Mutational analysis of a minibinder against a Fulvivirga thioesterase family protein

The target is a thioesterase family protein from Fulvivirga, possibly a single domain of it.

Target sequence: MPYTHHIRVKEEHIDHMGHVNNVVYVQYVQDTAEAHWKNVANEEMIKGTLWIVIRHEIDYLSPAFAGDVLNATTWVEEAEGLKLPRFVSIKNQEGKDIIKARTLWCALDSKSHRPKRISEEMYTWFK

Starting binder sequence: SEWDELEDRLIKAVRSGDAEEVRRVLKEMRSRFGLNVSDERIDEIVDYLLDDRDEIDDEILRALASFLMS

Predicted complex (target, then binder):
Amino acid sequence: MPYTHHIRVKEEHIDHMGHVNNVVYVQYVQDTAEAHWKNVANEEMIKGTLWIVIRHEIDYLSPAFAGDVLNATTWVEEAEGLKLPRFVSIKNQEGKDIIKARTLWCALDSKSHRPKRISEEMYTWFK
Amino acid sequence: SEWDELEDRLIKAVRSGDAEEVRRVLKEMRSRFGLNVSDERIDEIVDYLLDDRDEIDDEILRALASFLMS
Repeated sequence: MPYTHHIRVKEEHIDHMGHVNNVVYVQYVQDTAEAHWKNVANEEMIKGTLWIVIRHEIDYLSPAFAGDVLNATTWVEEAEGLKLPRFVSIKNQEGKDIIKARTLWCALDSKSHRPKRISEEMYTWFK
Repeated sequence: SEWDELEDRLIKAVRSGDAEEVRRVLKEMRSRFGLNVSDERIDEIVDYLLDDRDEIDDEILRALASFLMS
């Protein structure tokens, strides 16, 4: 089941070109992923799991401006071994595509720091 | 880059199971980049990287090493 996270573009997110700095979109993507995880996982799993990012791939489609309200929709697909692909699509208040991202994540046990596979049960949480 | 060269050495050391070389590379990373990682923590990181070396690819190994040294 896709998850929607709302973002209000603040003035401090704007660079000298008058639109959102491309680096800020990385933060939006990570905030969206975190919000989704915290929404679907129980407290025990949140405390027991660390997520590390392996890769961000971002397409910058249209600029966003101060005062815009962005809708970030995210979902995961089936893991490839230890790598969990997550997609993020950010649209503005008019439904225009701002960015699309594909990210790869690996889960770690928070105590041992050992990689752990995404269980069948965890997949049902994201679905 | 200097970091990339150290990462390549790290990967080779991990794949060969050479704990002393892994330790040396991590200490060199610490020294060259001013990382705040104790010797005791470095020994823990050596164990973490070697324990899982057969289960993780280079991409995950780089991400894991970066996380553990942060």

Nothing here has been assayed, and all structures and effects on binding are model predictions.

Following L35I, the binder–target complex shows essentially unchanged predicted binding. Position 35 lies in a binder loop, where neither leucine nor isoleucine makes steady contact with the target. Moving the branch point of this side chain appears to matter little, and the starting design remains the running best.

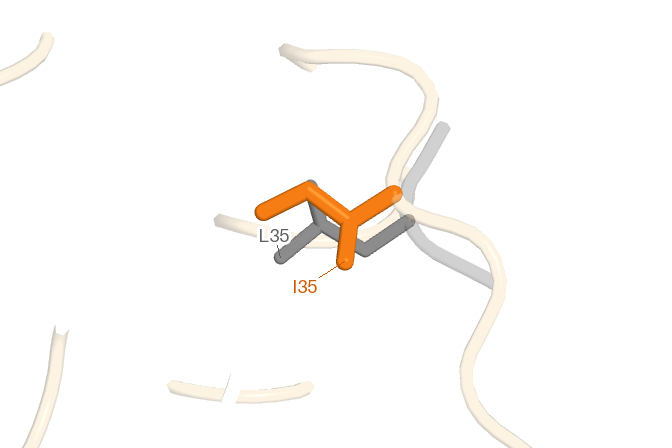
L35I is shown with no target residue near enough to draw, in a scheme where old side chains are gray, new ones orange and target residues blue. Here and below, any dashes link polar atoms that lie close in one sampled model; the description keeps to bonds found in a majority of the models.

The F67L variant shows poorer predicted binding. On binder helix 4, F67 rests against target L50, I52, L108 and H113, whereas leucine retains only L50. The broad aromatic ring probably covers this largely hydrophobic patch in a way the smaller side chain cannot. New contacts from binder Y48 to target R114 and binder I60 to target C106 do not compensate, and F67 is kept.

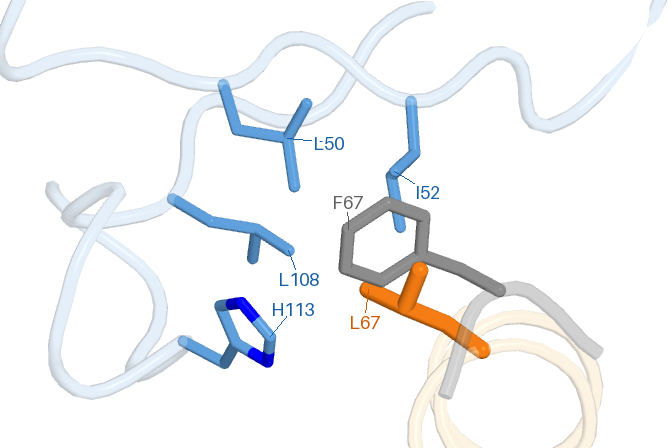
F67L is shown with target L50, I52, L108 and H113.

A63G, in binder helix 4, is predicted to disfavor binding to the target. A63 only grazes target strand residues I52, V53 and I54, and glycine remains marginally close to I52 and I54. So small a change in contact explains little. Glycine also favors helices less than alanine does, which may loosen this part of the binder. The mutation is dropped.

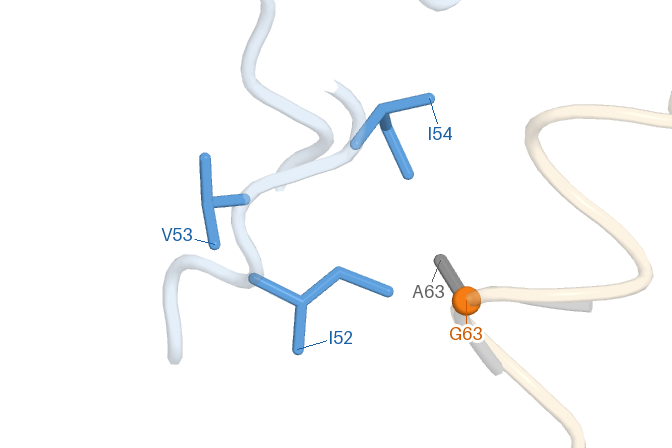
A63G is shown with target I52, V53 and I54.

For I60L, the computed call is better binding. I60, on binder helix 4, lies against target loop residues L82 and K83. Leucine keeps L82 and trades K83 for strand residues I54 and C106, suggesting that its branch, farther from the backbone, reaches a more hydrophobic site. Elsewhere, binder R41 gains a hydrogen bond to the backbone of target S112, and binder Y48 settles against target R114 and P115. This variant becomes the running best.

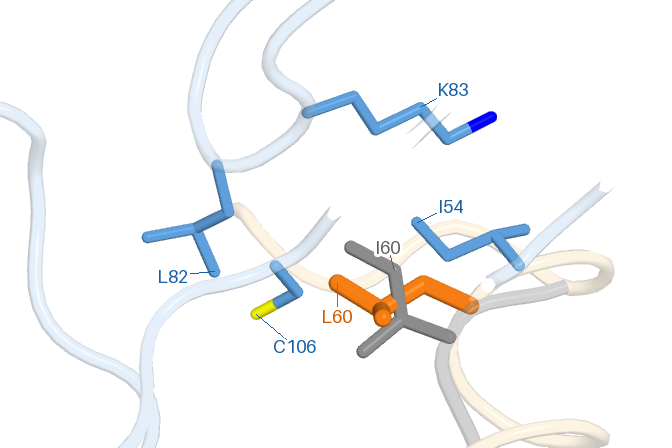
I60L is shown with target I54, L82, K83 and C106.

Following D52F, the complex shows impaired predicted binding. D52, on binder helix 3, forms a salt bridge with target R114. Phenylalanine touches R114 and P115 but cannot pair with the charge, and binder D51 takes up a bridge to R114 instead. Binder R41 loses its bond to target S112, while binder E55 and L64 lose contact with target L82 and P115, respectively. The added packing seems a poor exchange, and D52 stays.

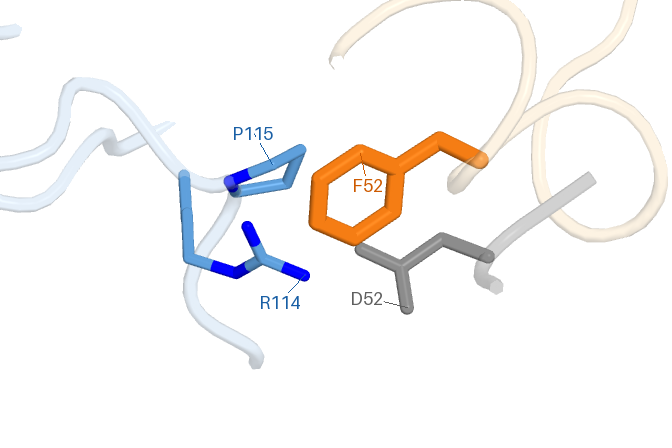
D52F is shown with target R114 and P115.

The E55L variant shows poorer binding in the prediction. E55, on binder helix 3, both packs against target L82 and forms a salt bridge with target R117. Leucine touches both residues but gives up the ionic interaction, a loss that a new bridge between binder D51 and target R114 does not offset. Glutamate probably suits this site because it offers a short hydrocarbon stretch as well as a negative charge, and it is retained.

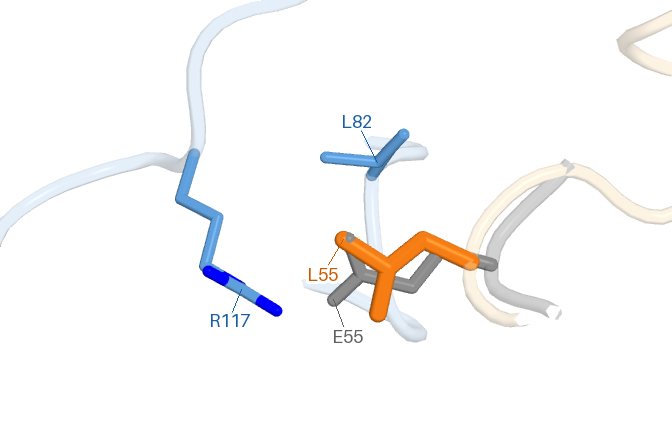
E55L is shown with target L82 and R117.

D52S and F67Y together are predicted to strongly disfavor binding. The variant cannot be placed on the target with confidence, so its contacts are unknown. Serine removes the charge that pairs with target R114, and tyrosine adds a hydroxyl to the ring that lies against target L50, I52, L108 and H113. Either could be costly, but their effects cannot be separated, and neither is carried forward.

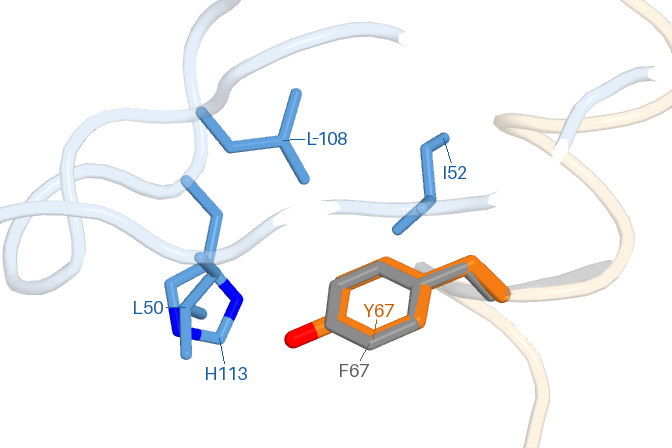
F67Y is shown with target L50, I52, L108 and H113.

For D57E with A63I, the computed call is much worse binding, again without a reliable bound arrangement. In the running best, binder loop residue D57 forms a salt bridge with target K83, and binder A63 sits against target I54. Glutamate preserves the charge but extends its reach, while the bulkier isoleucine may crowd the target strand. Neither mutation can be singled out, and both are discarded.

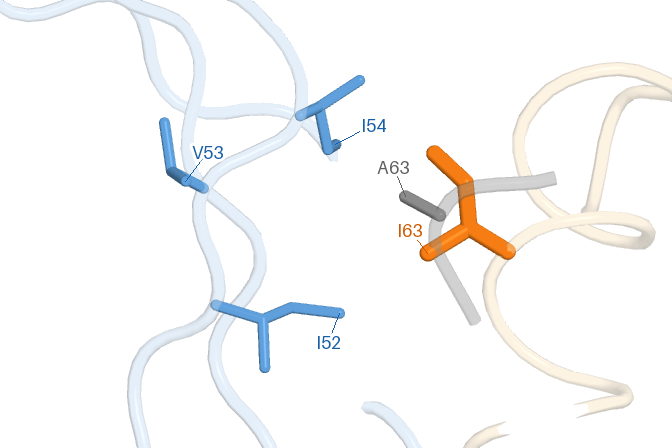
A63I is shown with target I52, V53 and I54.

Following R41Y, the complex shows improved predicted binding. R41, on binder helix 3, hydrogen-bonds to the backbone of target S112 and both bonds to and packs against target H113. Tyrosine keeps the H113 interactions and gives up the S112 bond, so the contacts alone do not account for the gain. A rigid ring may suit the histidine better, or removing a positive charge near target R114 may help. R41Y joins I60L in the running best.

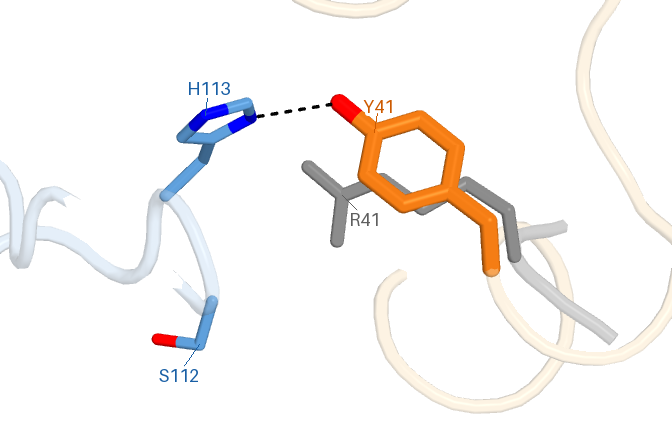
R41Y is shown with target S112 and H113.

The Y48M variant shows much poorer predicted binding. Y48, on binder helix 3, lies along target loop residues H113, R114 and P115 and hydrogen-bonds to the H113 backbone. Methionine retains R114 and P115 but loses H113, as does binder F67, while binder D51 gains a bridge to R114. The tyrosine ring and hydroxyl appear to hold this loop in a way that a flexible, nonpolar side chain cannot. Y48 is kept.

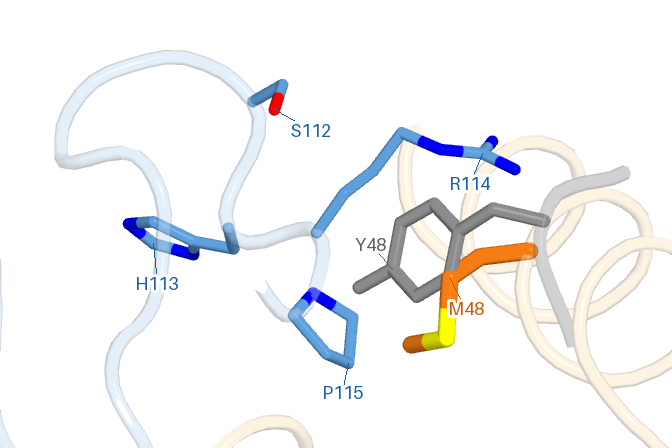
Y48M is shown with target S112, H113, R114 and P115.

D52F, now made in the binder carrying Y41, is predicted to strongly disfavor binding. The ring replaces the salt bridge to target R114 with packing across target L82, R114, P115 and R117. Binder D51 pairs with R114 and binder F67 gains target L50, but binder L64 again loses target P115. Broader contact apparently does not substitute for a well-placed carboxylate, and the running best is unchanged.

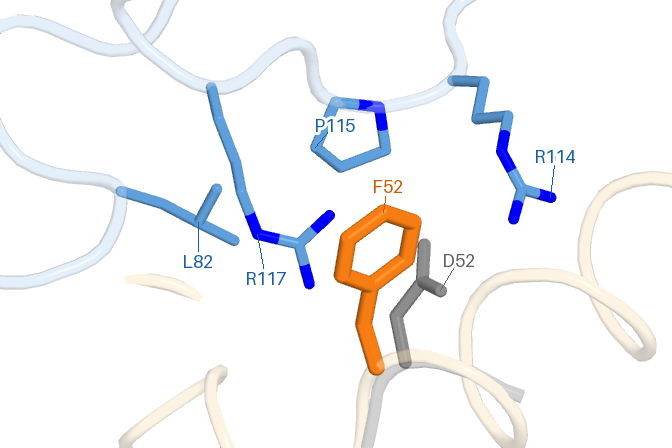
D52F is shown with target L82, R114, P115 and R117.

For E21A with D52F, the computed call is worse binding. Position 21, on binder helix 2, has no steady target contact in either form. F52 touches target R114 and P115 in place of the salt bridge, and the gains at binder D51 and F67 recur. Binder Y41 no longer packs against target H113, and binder L64 loses target L108 and P115. The decline is smaller than with D52F alone, for reasons the contacts do not reveal. Neither mutation is kept.

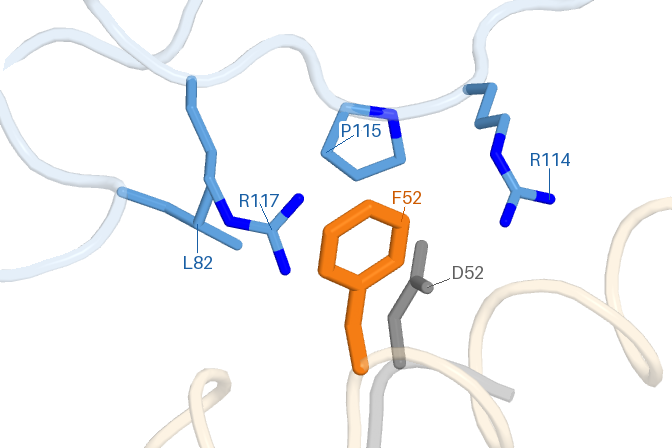
D52F is shown with target L82, R114, P115 and R117.

Following D52L, the complex shows greatly impaired predicted binding. Leucine contacts target R114 and P115, and binder D51 again takes over the salt bridge. Binder Y41 loses its hydrogen bond and packing with target H113, and binder Y48 loses target P115. An aliphatic residue thus serves no better than an aromatic one, which points to the missing charge as the shared problem. D52 remains.

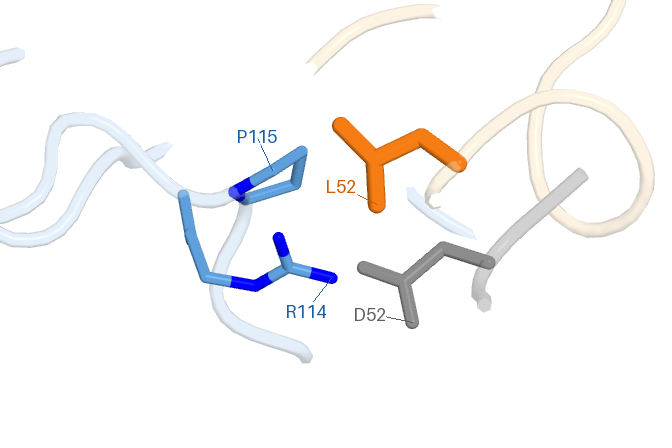
D52L is shown with target R114 and P115.

The R15S and M29F variant shows better predicted binding. These positions lie on binder helices 1 and 2, and neither steadily contacts the target before or after mutation. At the interface, binder Y48 gains a hydrogen bond to the backbone of target S112. The effect is presumably indirect, perhaps through altered packing of the binder's helices, and cannot be assigned to either mutation alone. Both enter the running best.

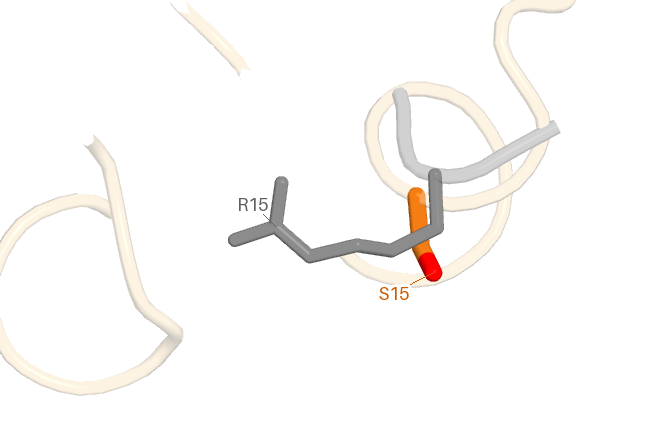
R15S is shown with no target residue close enough to draw.

E44D and D52S, both in binder helix 3, are predicted to strongly disfavor binding. E44 only brushes target S112, whereas D44 forms a salt bridge with target R114. S52 gives up its own bridge to R114 and has no steady target contact, and binder Y48 loses its bond to the S112 backbone. The separate effects are unknown, but the result suggests that an acid elsewhere on the helix does not replace D52. Both mutations are dropped.

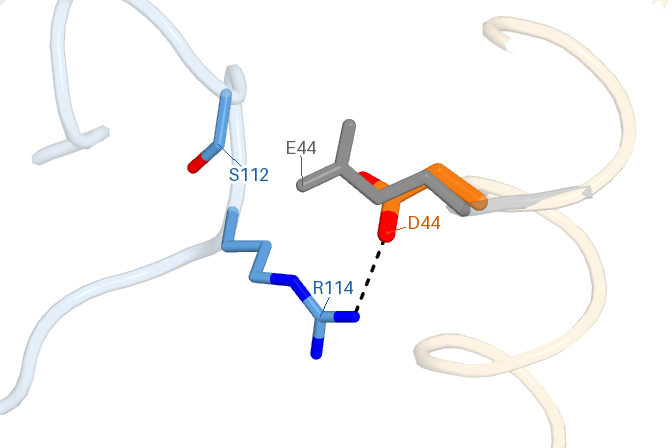
E44D is shown with target S112 and R114.

For Y48M, made in the binder now carrying S15 and F29, the computed call is much worse binding. Here Y48 hydrogen-bonds to the backbone of both target S112 and H113. Methionine loses these bonds and the packing against H113, retaining only target R114 and P115, while binder D51 pairs with R114. The repeated result supports a need for tyrosine's combination of ring and hydroxyl, and Y48 stays.

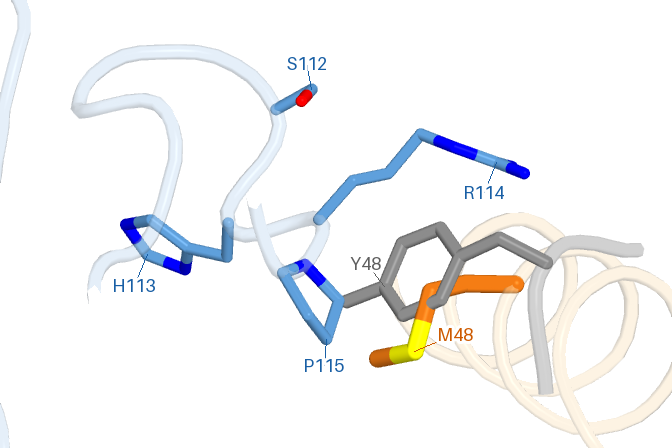
Y48M is shown with target S112, H113, R114 and P115.

Following D52Y, the complex shows greatly impaired predicted binding. Tyrosine packs against target L82, P115 and R117 and hydrogen-bonds to the P115 backbone, but leaves target R114. Binder E44 and D51 both pair with that arginine, while binder Y48 loses its bond to target S112 and binder L64 loses P115. Even a new hydrogen bond and substitute salt bridges seem insufficient without the aspartate, so D52 is retained.

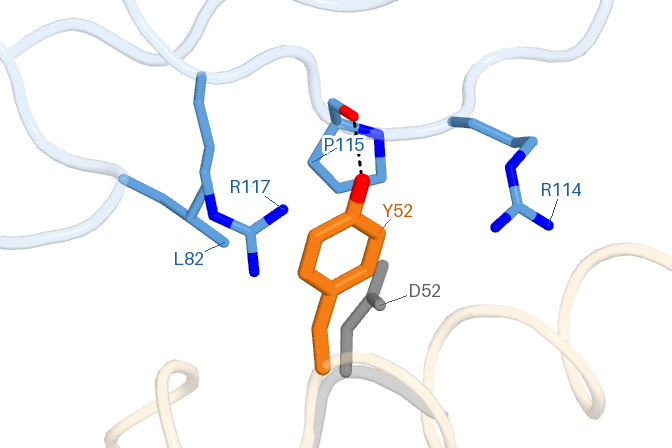
D52Y is shown with target L82, R114, P115 and R117.

The E59R and A63R variant shows much poorer predicted binding. On binder helix 4, E59 packs against target I54 and forms salt bridges with target R55 and K83. R59 keeps I54 but loses the bridges and puts a like charge near R55. R63 extends the alanine's contact with I54 to target I52 and bonds to the backbone of target V53, while binder L64 loses I52. Charge reversal is a plausible cause, although crowding at position 63 may contribute. Neither mutation is kept.

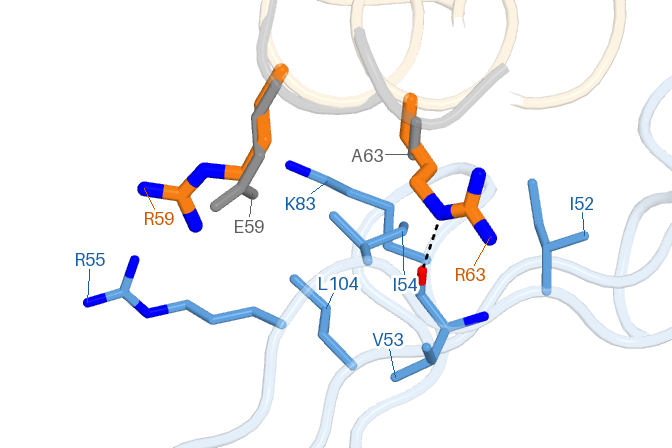
E59R and A63R are shown with target I52, V53, I54, R55, K83 and L104.

The best design overall carries R15S, M29F, R41Y and I60L. Its predicted binding is far better than that of the starting design, and its interface is modelled with confidence.

Final binder sequence: SEWDELEDRLIKAVSSGDAEEVRRVLKEFRSRFGLNVSDEYIDEIVDYLLDDRDEIDDELLRALASFLMS

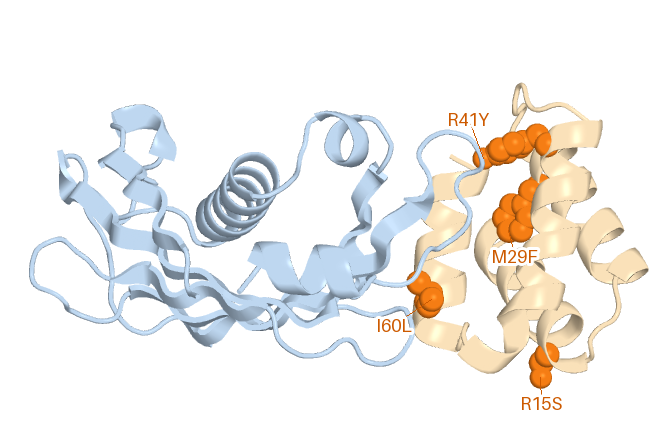
The final complex is shown with the target pale blue, the binder pale orange and the side chains that differ from the start as orange spheres.

The predictions favor a binder that presents hydrophobic side chains from helix 4 to the target's strands and nearby loops. Leucine at binder position 60 reaches target I54, L82 and C106, and phenylalanine at 67 covers target I52, L108 and H113. Alanine at 63 fits against target I54, with glycine disfavored and larger residues tested only in unsuccessful pairs. Binder L64 and L68 extend this surface to target I52, P115 and H113, although neither was varied.

On binder helix 3, the predictions favor tyrosines at 41 and 48, which pack and hydrogen-bond along the target loop from S112 to P115. The target's basic residues are met by binder acids: D52 with R114, E55 with R117, D57 with K83, and E59 with R55 and K83. Support is strongest for D52, where every replacement tried lowers predicted binding, whereas D57 and E59 were changed only alongside other mutations. Away from the interface, S15 and F29 are favored as a pair. The predictions argue against trading the acids at 52 and 55 for hydrophobic contact, replacing the rings at 48 and 67 with nonaromatic side chains and, less certainly, placing a positive charge beside target R55.